# Side-chain replacements in a minibinder against a Mesorhizobium nucleoside 2-deoxyribosyltransferase

Target sequence, possibly one domain of the protein: MNAKIYLAGPDVFSAKSFELGEKKKEICSKYGLVGLYPTDVIKYDRPLSRFEQGLYAYDTMETAMNECDAAIVNMTPYHGPSMDAGSAFEMGYMRAQNKPIFAYSNDGRLFAERVVGFWDGKITIRDTGDREDPQGMQVEEHDMIDNLMMASAVARSTGVLVSGHTNPTDIYTALEYFERCVELAANWFRRIK

Starting binder, 63 residues: MFILDLLARMSKEDVKKVKIEIYKDSYGDKQVRIRVTFKDEDNDETIELVRPLWEILAELLLN

Predicted structure:
Amino acid sequence: MNAKIYLAGPDVFSAKSFELGEKKKEICSKYGLVGLYPTDVIKYDRPLSRFEQGLYAYDTMETAMNECDAAIVNMTPYHGPSMDAGSAFEMGYMRAQNKPIFAYSNDGRLFAERVVGFWDGKITIRDTGDREDPQGMQVEEHDMIDNLMMASAVARSTGVLVSGHTNPTDIYTALEYFERCVELAANWFRRIK
Amino acid sequence: MFILDLLARMSKEDVKKVKIEIYKDSYGDKQVRIRVTFKDEDNDETIELVRPLWEILAELLLN
């Protein structure tokens, strides 16, 4: 019996997406798990508008998540200081179904540090003691790797989060922490009583 | 469950930092947050685990 793992992350946007997906599924197989890489199940068999393509992709990935037993989520920042928004949604979807979520990030900075870096340190202090960015928005600080909703969802699920500081040239392709998550997920499914 | 595997790794590998925090969640349950940073040549790895205190104790005391 091989648990099916939804592989969420910004990986699908990489020029190396196909190679990454194949490698991730191979790693899952090494530990007796079945990895589901989201773009593998999306096929545009006929002409669709850009809008229709988006809706079809959502429906397809929703169905795929329903068929998975767990998620491994790549929380590495994408298009800003936070994780991929689509992956965050998928994390929430799986959390609502009470499925185990394992997470990793190839960026080991806490969320507040990422936001400060995003603004080149141009941060002020409110009268409340909270830090504020140049647009007047509070810098969220909860000793978490990302926004409290995503970090808390992990904590409320398996509580497993693996992170480290990966070389910038490899930040979206490094799989060491992903493999750690696969190993821990395999242990999880072997020990469920 | 994960705690025994984590402890085993800690006994075999160089550990740079350990932080353990215990807190009471909004449901009244005590949780343990463990962060272990393992020393690596270029990329230190941090494994965070958050599990109920009773689960940690059960694994350590009853296995």

The site on the target comprises a strand running from V160 to S163, its flanking loops, helical residues including R156, Y177, R180 and W188, and the loop residue D143. The binder pairs its third strand with the target strand and lays its first helix near W188.

All structures and effects described here come from a computational model and may not reflect real binding. Each design is compared with the parent, the best design up to that point. Replacements are always in the binder.

## K to A at position 19

K19, in the binder's first strand, has no steady contact with the target. Replacing it with alanine gives a predicted loss, and the parent is kept. The complex can no longer be modelled reliably, which the contacts do not explain.

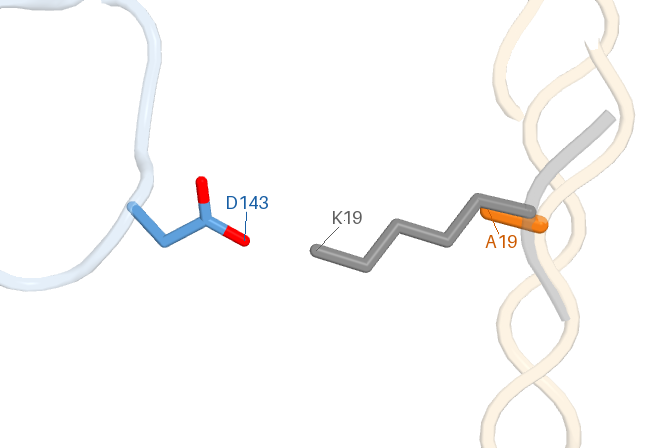
K to A at position 19 with target D143, showing the old side chain in gray, the new one in orange and the target in blue. The close-ups each come from a single predicted structure, whose polar contacts are dashed; the description keeps to bonds found in a majority of the models.

## D to I at position 44, E to W at 45 and E to N at 48

Binder loop residue D44 hydrogen-bonds through its backbone to target Y177. In the third strand, E45 lies against target V162 and Y177 and forms a salt bridge with R180, while E48 meets target L161 through both backbone pairing and side-chain contact.

Predicted binding is weaker with the three replacements, and they are dropped. The binder's placement becomes uncertain. Tryptophan cannot form the salt bridge and asparagine is a poor strand former, but neither effect is isolated.

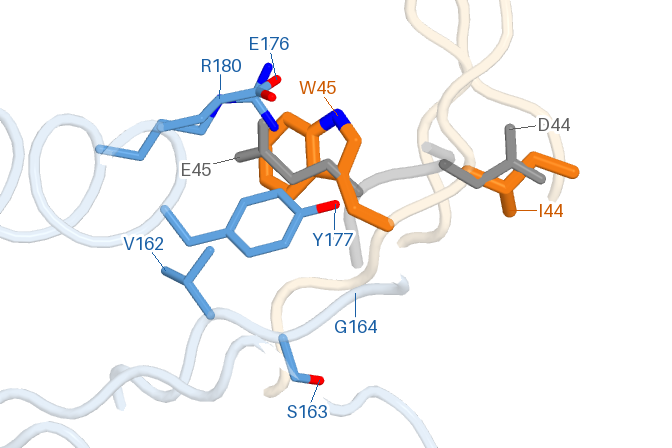
E to W at position 45 and D to I at 44, with target V162, Y177 and R180.

## S to R at position 26 and D to E at 44

S26, in a binder loop, only grazes target R156, and D44 makes the backbone hydrogen bond to target Y177. This design is inferior by the score, so the parent stands. No dependable arrangement of the complex emerges. The new arginine may repel R156, or the loop at 44 may favor aspartate's shorter side chain.

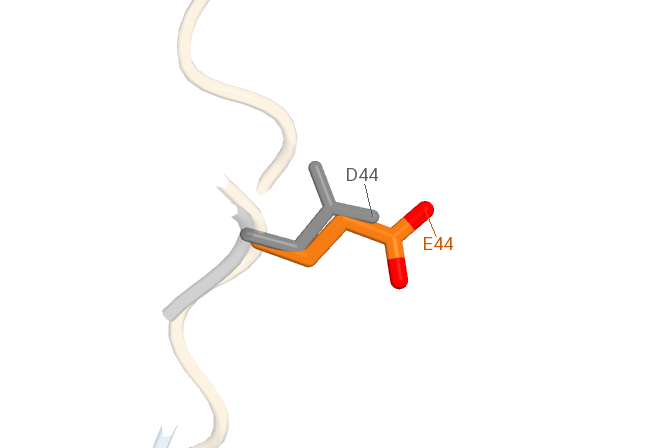
D to E at position 44, with no target residue near enough to draw.

## R to K at position 35

R35, in the binder's second strand, forms a salt bridge with target D143. With lysine here, predicted binding is essentially unchanged, and arginine is retained.

K35 hardly reaches D143, but binder K19 takes up a salt bridge with it, and binder R51 gains contact with target W188. Neighboring positive residues appear able to cover for one another at D143.

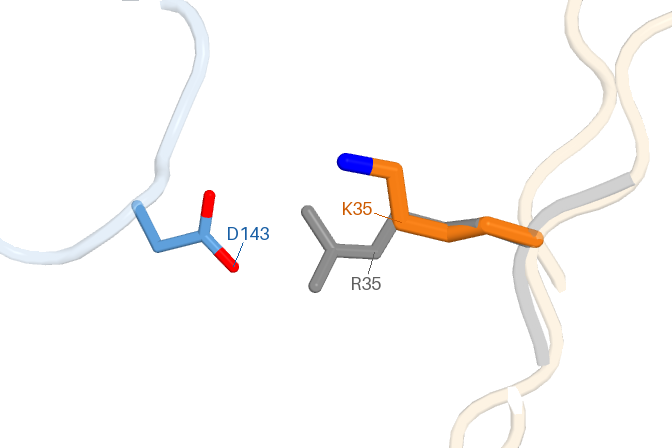
R to K at position 35, with target D143.

## F to G at position 2, R to K at 33 and E to I at 48

F2, in the binder's first helix, rests on a hydrophobic patch of target F102, V160, L184 and W188. R33, in the second strand, forms a salt bridge with target D143 and a hydrogen bond to its backbone. E48 pairs with target L161.

The result is a large predicted loss, and none of the three is kept. The model finds no convincing binding mode. Glycine offers the patch no side chain, and lysine has fewer hydrogen-bond donors than arginine; either could contribute.

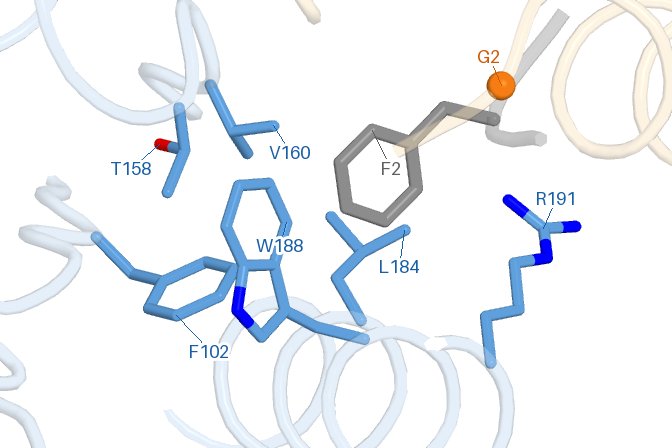
F to G at position 2, with target F102, V160, L184 and W188.

## K to E at position 19, R to E at 33 and E to L at 45

In the parent, K19 has no steady target contact, while R33 and E45 form salt bridges with target D143 and R180, respectively. The design is expected to be a much weaker binder and is discarded.

Its position on the target is unresolved. A plausible cause is electrostatic: two positive residues near D143 turn negative, and R180 loses its acidic partner.

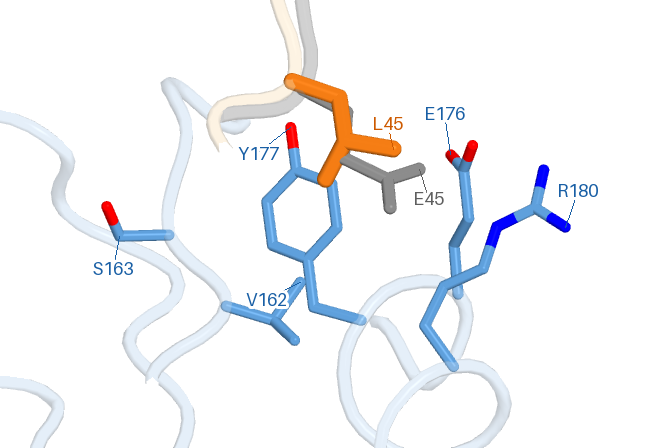
E to L at position 45, with target V162, Y177 and R180.

## Y to D at position 27 and R to S at 33

Binder loop residue Y27 leans on target R156, and R33 holds target D143. Predicted binding is far weaker after both are replaced, leaving the parent in place.

The modelled complex is again unreliable. Serine is uncharged and probably too short to reach D143. Lysine, glutamate and serine at 33 all accompany large predicted losses, which suggests a need for arginine, although none is tested alone.

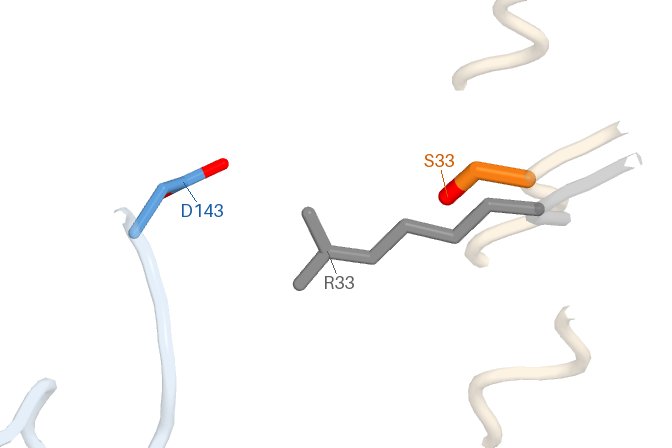
R to S at position 33, with target D143.

## R to L at position 9, Q to W at 31 and D to K at 42

R9, in the binder's first helix, sits close to the like charge of target R180. Q31, in the second strand, brushes target R156, and loop residue D42 has no steady target contact. Together the replacements give a predicted gain, and this design becomes the parent.

L9 now lies against R180, which also gains a salt bridge from binder E13. W31 contacts R156 as binder Y27 releases it, binder D5 settles against target N187, and K42 makes no lasting contact. Relief of charge repulsion and a broad aromatic surface for R156 are both plausible benefits, but their shares cannot be separated.

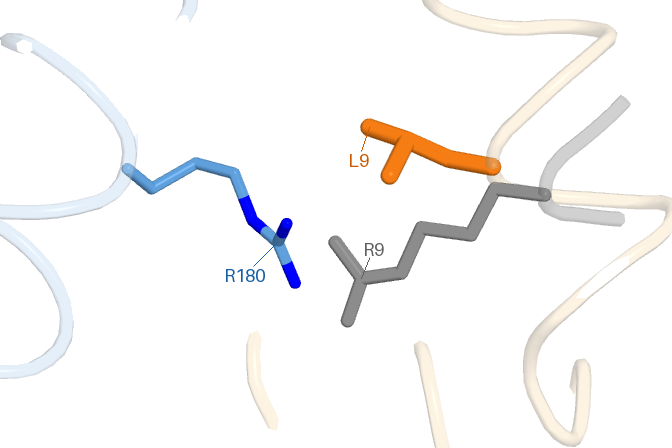
R to L at position 9, with target R180.

## T to L at position 46

T46, in the binder's third strand, makes a backbone-to-backbone hydrogen bond with target S163. The leucine design is far inferior by the score and is set aside.

The backbone bond survives, but binder E48 loses its side-chain contact with target L161. Threonine's β-branched side chain favors an extended strand, so leucine may support the pairing less well. The contacts explain little of so large an effect.

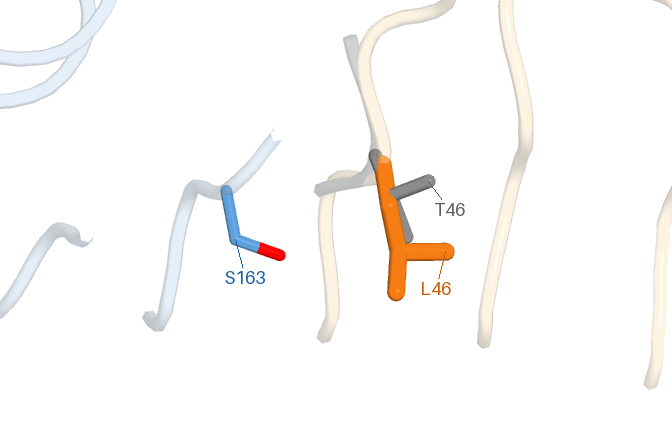
T to L at position 46, with target S163.

## K to E at position 30

K30, in the binder's second strand, has no steady target contact. Predicted binding is stronger with glutamate, which is carried forward.

E30 also stays clear of the target, while binder N43 gains a hydrogen bond to target E176. The effect is presumably indirect, perhaps reflecting a better charge match to an arginine-rich site.

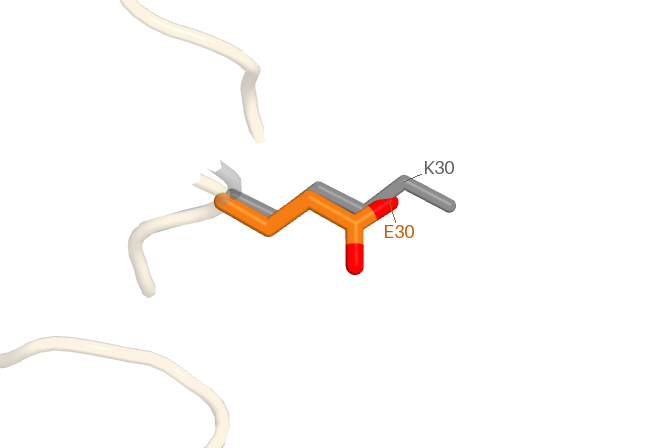
K to E at position 30, with no target residue near enough to draw.

## N to E at position 43

Binder loop residue N43 touches target H165 and hydrogen-bonds to target E176. Glutamate here brings a predicted loss, so asparagine stays.

E43 contacts H165 and T166 but lacks the bond to E176. The likely reason is that a hydrogen-bond donor gives way to a carboxylate, which E176 would repel.

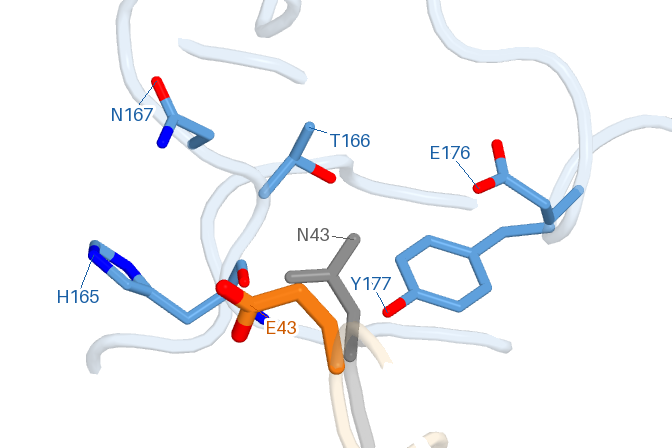
N to E at position 43, with target H165, T166 and E176.

## M to G at position 1

The binder's N-terminal M1 lies against target W188, R191 and I192, and its backbone hydrogen-bonds to R191. The glycine design is expected to be a stronger binder and takes over as the parent.

G1 keeps only a glancing contact with R191. The contacts do not explain the improvement, though a smaller terminus may let the helix settle more easily.

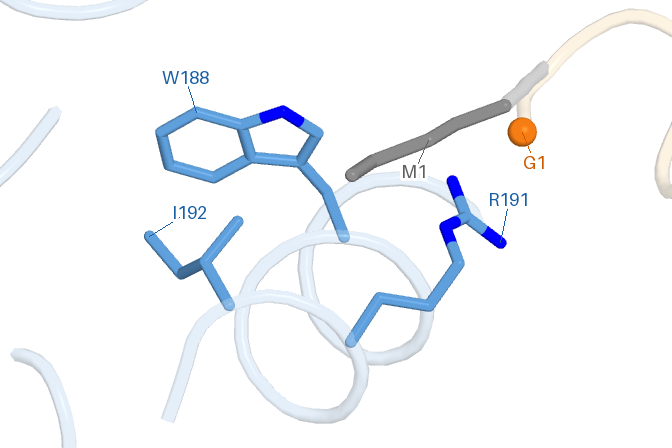
M to G at position 1, with target W188, R191 and I192.

## F to L at position 2 and I to F at 3

In the binder's first helix, F2 contacts target F102, T158, V160, L184 and W188, whereas I3 has no steady target contact. The double replacement is superior by the score, and both changes enter the parent.

L2 still meets T158, V160 and W188, F3 does not engage the target, and binder D5 loses its hydrogen bond to target N187. The patch apparently accepts a smaller hydrophobic residue, but these contacts do not reveal the source of the gain.

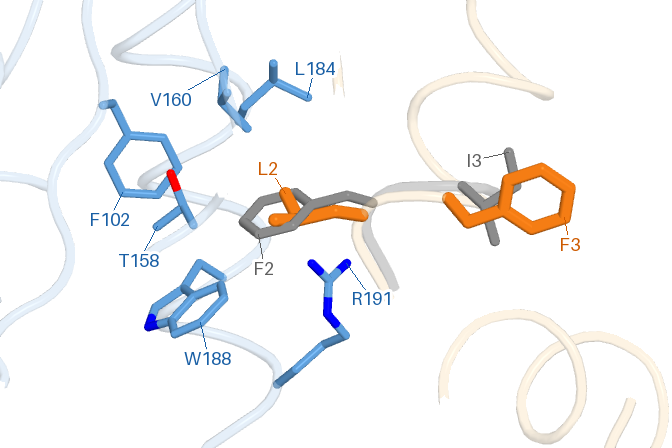
F to L at position 2 and I to F at 3, with target T158, V160 and W188.

## K to D at position 17

K17, in the binder's first strand, makes no steady contact with the target. Reversing its charge leaves predicted binding about level, and the parent is unchanged.

D17 likewise stays off the target, consistent with a tolerant position. Elsewhere, binder D25 moves against target R156 and binder D5 loses touch with target L184.

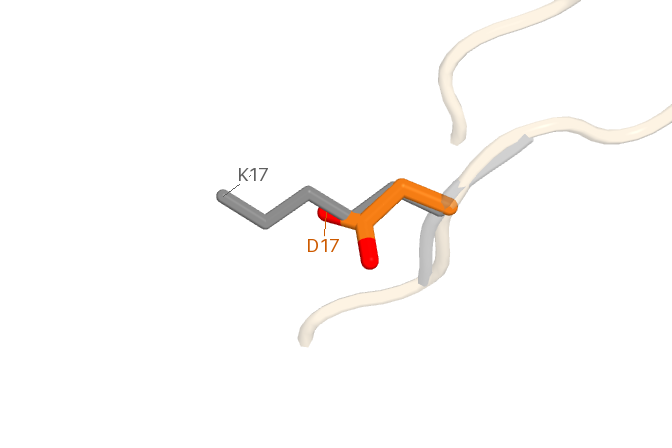
K to D at position 17, with no target residue near enough to draw.

## W to F at position 31, I to M at 47 and R to Y at 51

Binder W31 rests against target R156. In the third strand, I47 contacts target V162 and R180, and R51 lies along target T158 while hydrogen-bonding to the backbone of S157 and T158.

A large predicted loss follows, and the replacements are not adopted. The binder cannot be placed with confidence. A smaller ring at 31, loss of β-branching at 47 and loss of arginine's hydrogen-bond donors at 51 could each matter.

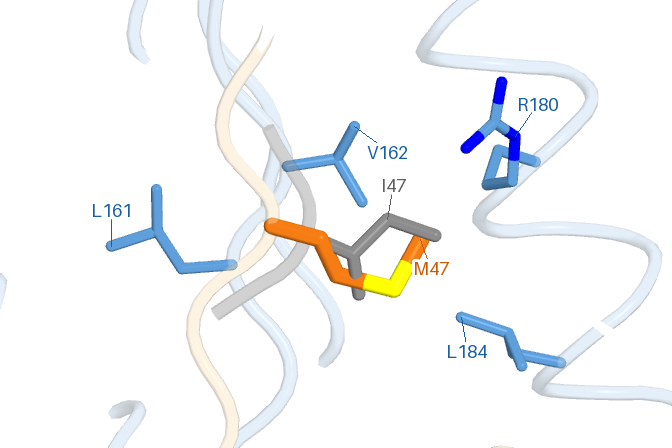
I to M at position 47, with target L161, V162, R180 and L184.

## The final design

The best design overall carries G1, L2, F3, L9, E30, W31 and K42. Its interface is modelled with confidence, and its predicted binding is far stronger than that of the starting binder.

Final sequence: GLFLDLLALMSKEDVKKVKIEIYKDSYGDEWVRIRVTFKDEKNDETIELVRPLWEILAELLLN

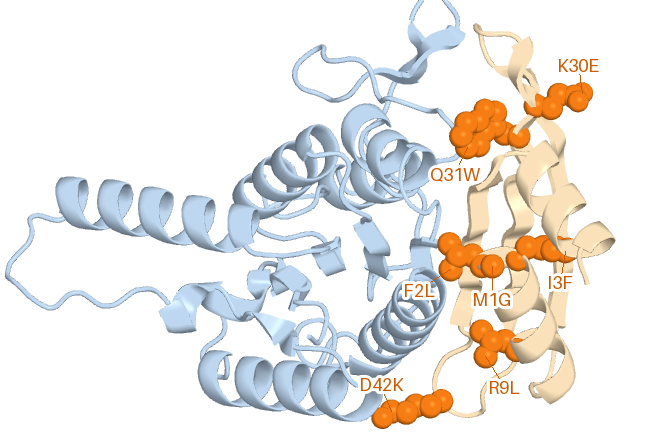
The final complex, with the target in pale blue, the binder in pale orange and side chains that differ from the start as orange spheres.

## What this target wants from a binder

The predictions favor a binder strand whose backbone at 46, 48 and 50 pairs with target S163, L161 and G159. Threonine is preferred to leucine at 46. The best design also keeps binder E45 and I47 against target V162 and R180, and binder R51 bonded to the backbone of target S157 and T158, though these are only varied in combination.

Around this strand, the model favors complementary chemistry. Target D143 takes positive partners, apparently arginine at binder position 33 and arginine or lysine at 35. Target R180 is served by binder E13, E45 and nonpolar L9, and target R156 by binder D25 and aromatic W31. A hydrophobic residue at binder position 2 covers target V160 and W188, and a neutral donor at 43 suits target E176. Glycine is preferred to methionine at 1, and glutamate to lysine at 30.

The predictions argue against adding like charges beside target D143, E176 or R180, and against disturbing the paired strand. They also disfavor trimming binder K19 to alanine, even though it makes no steady contact.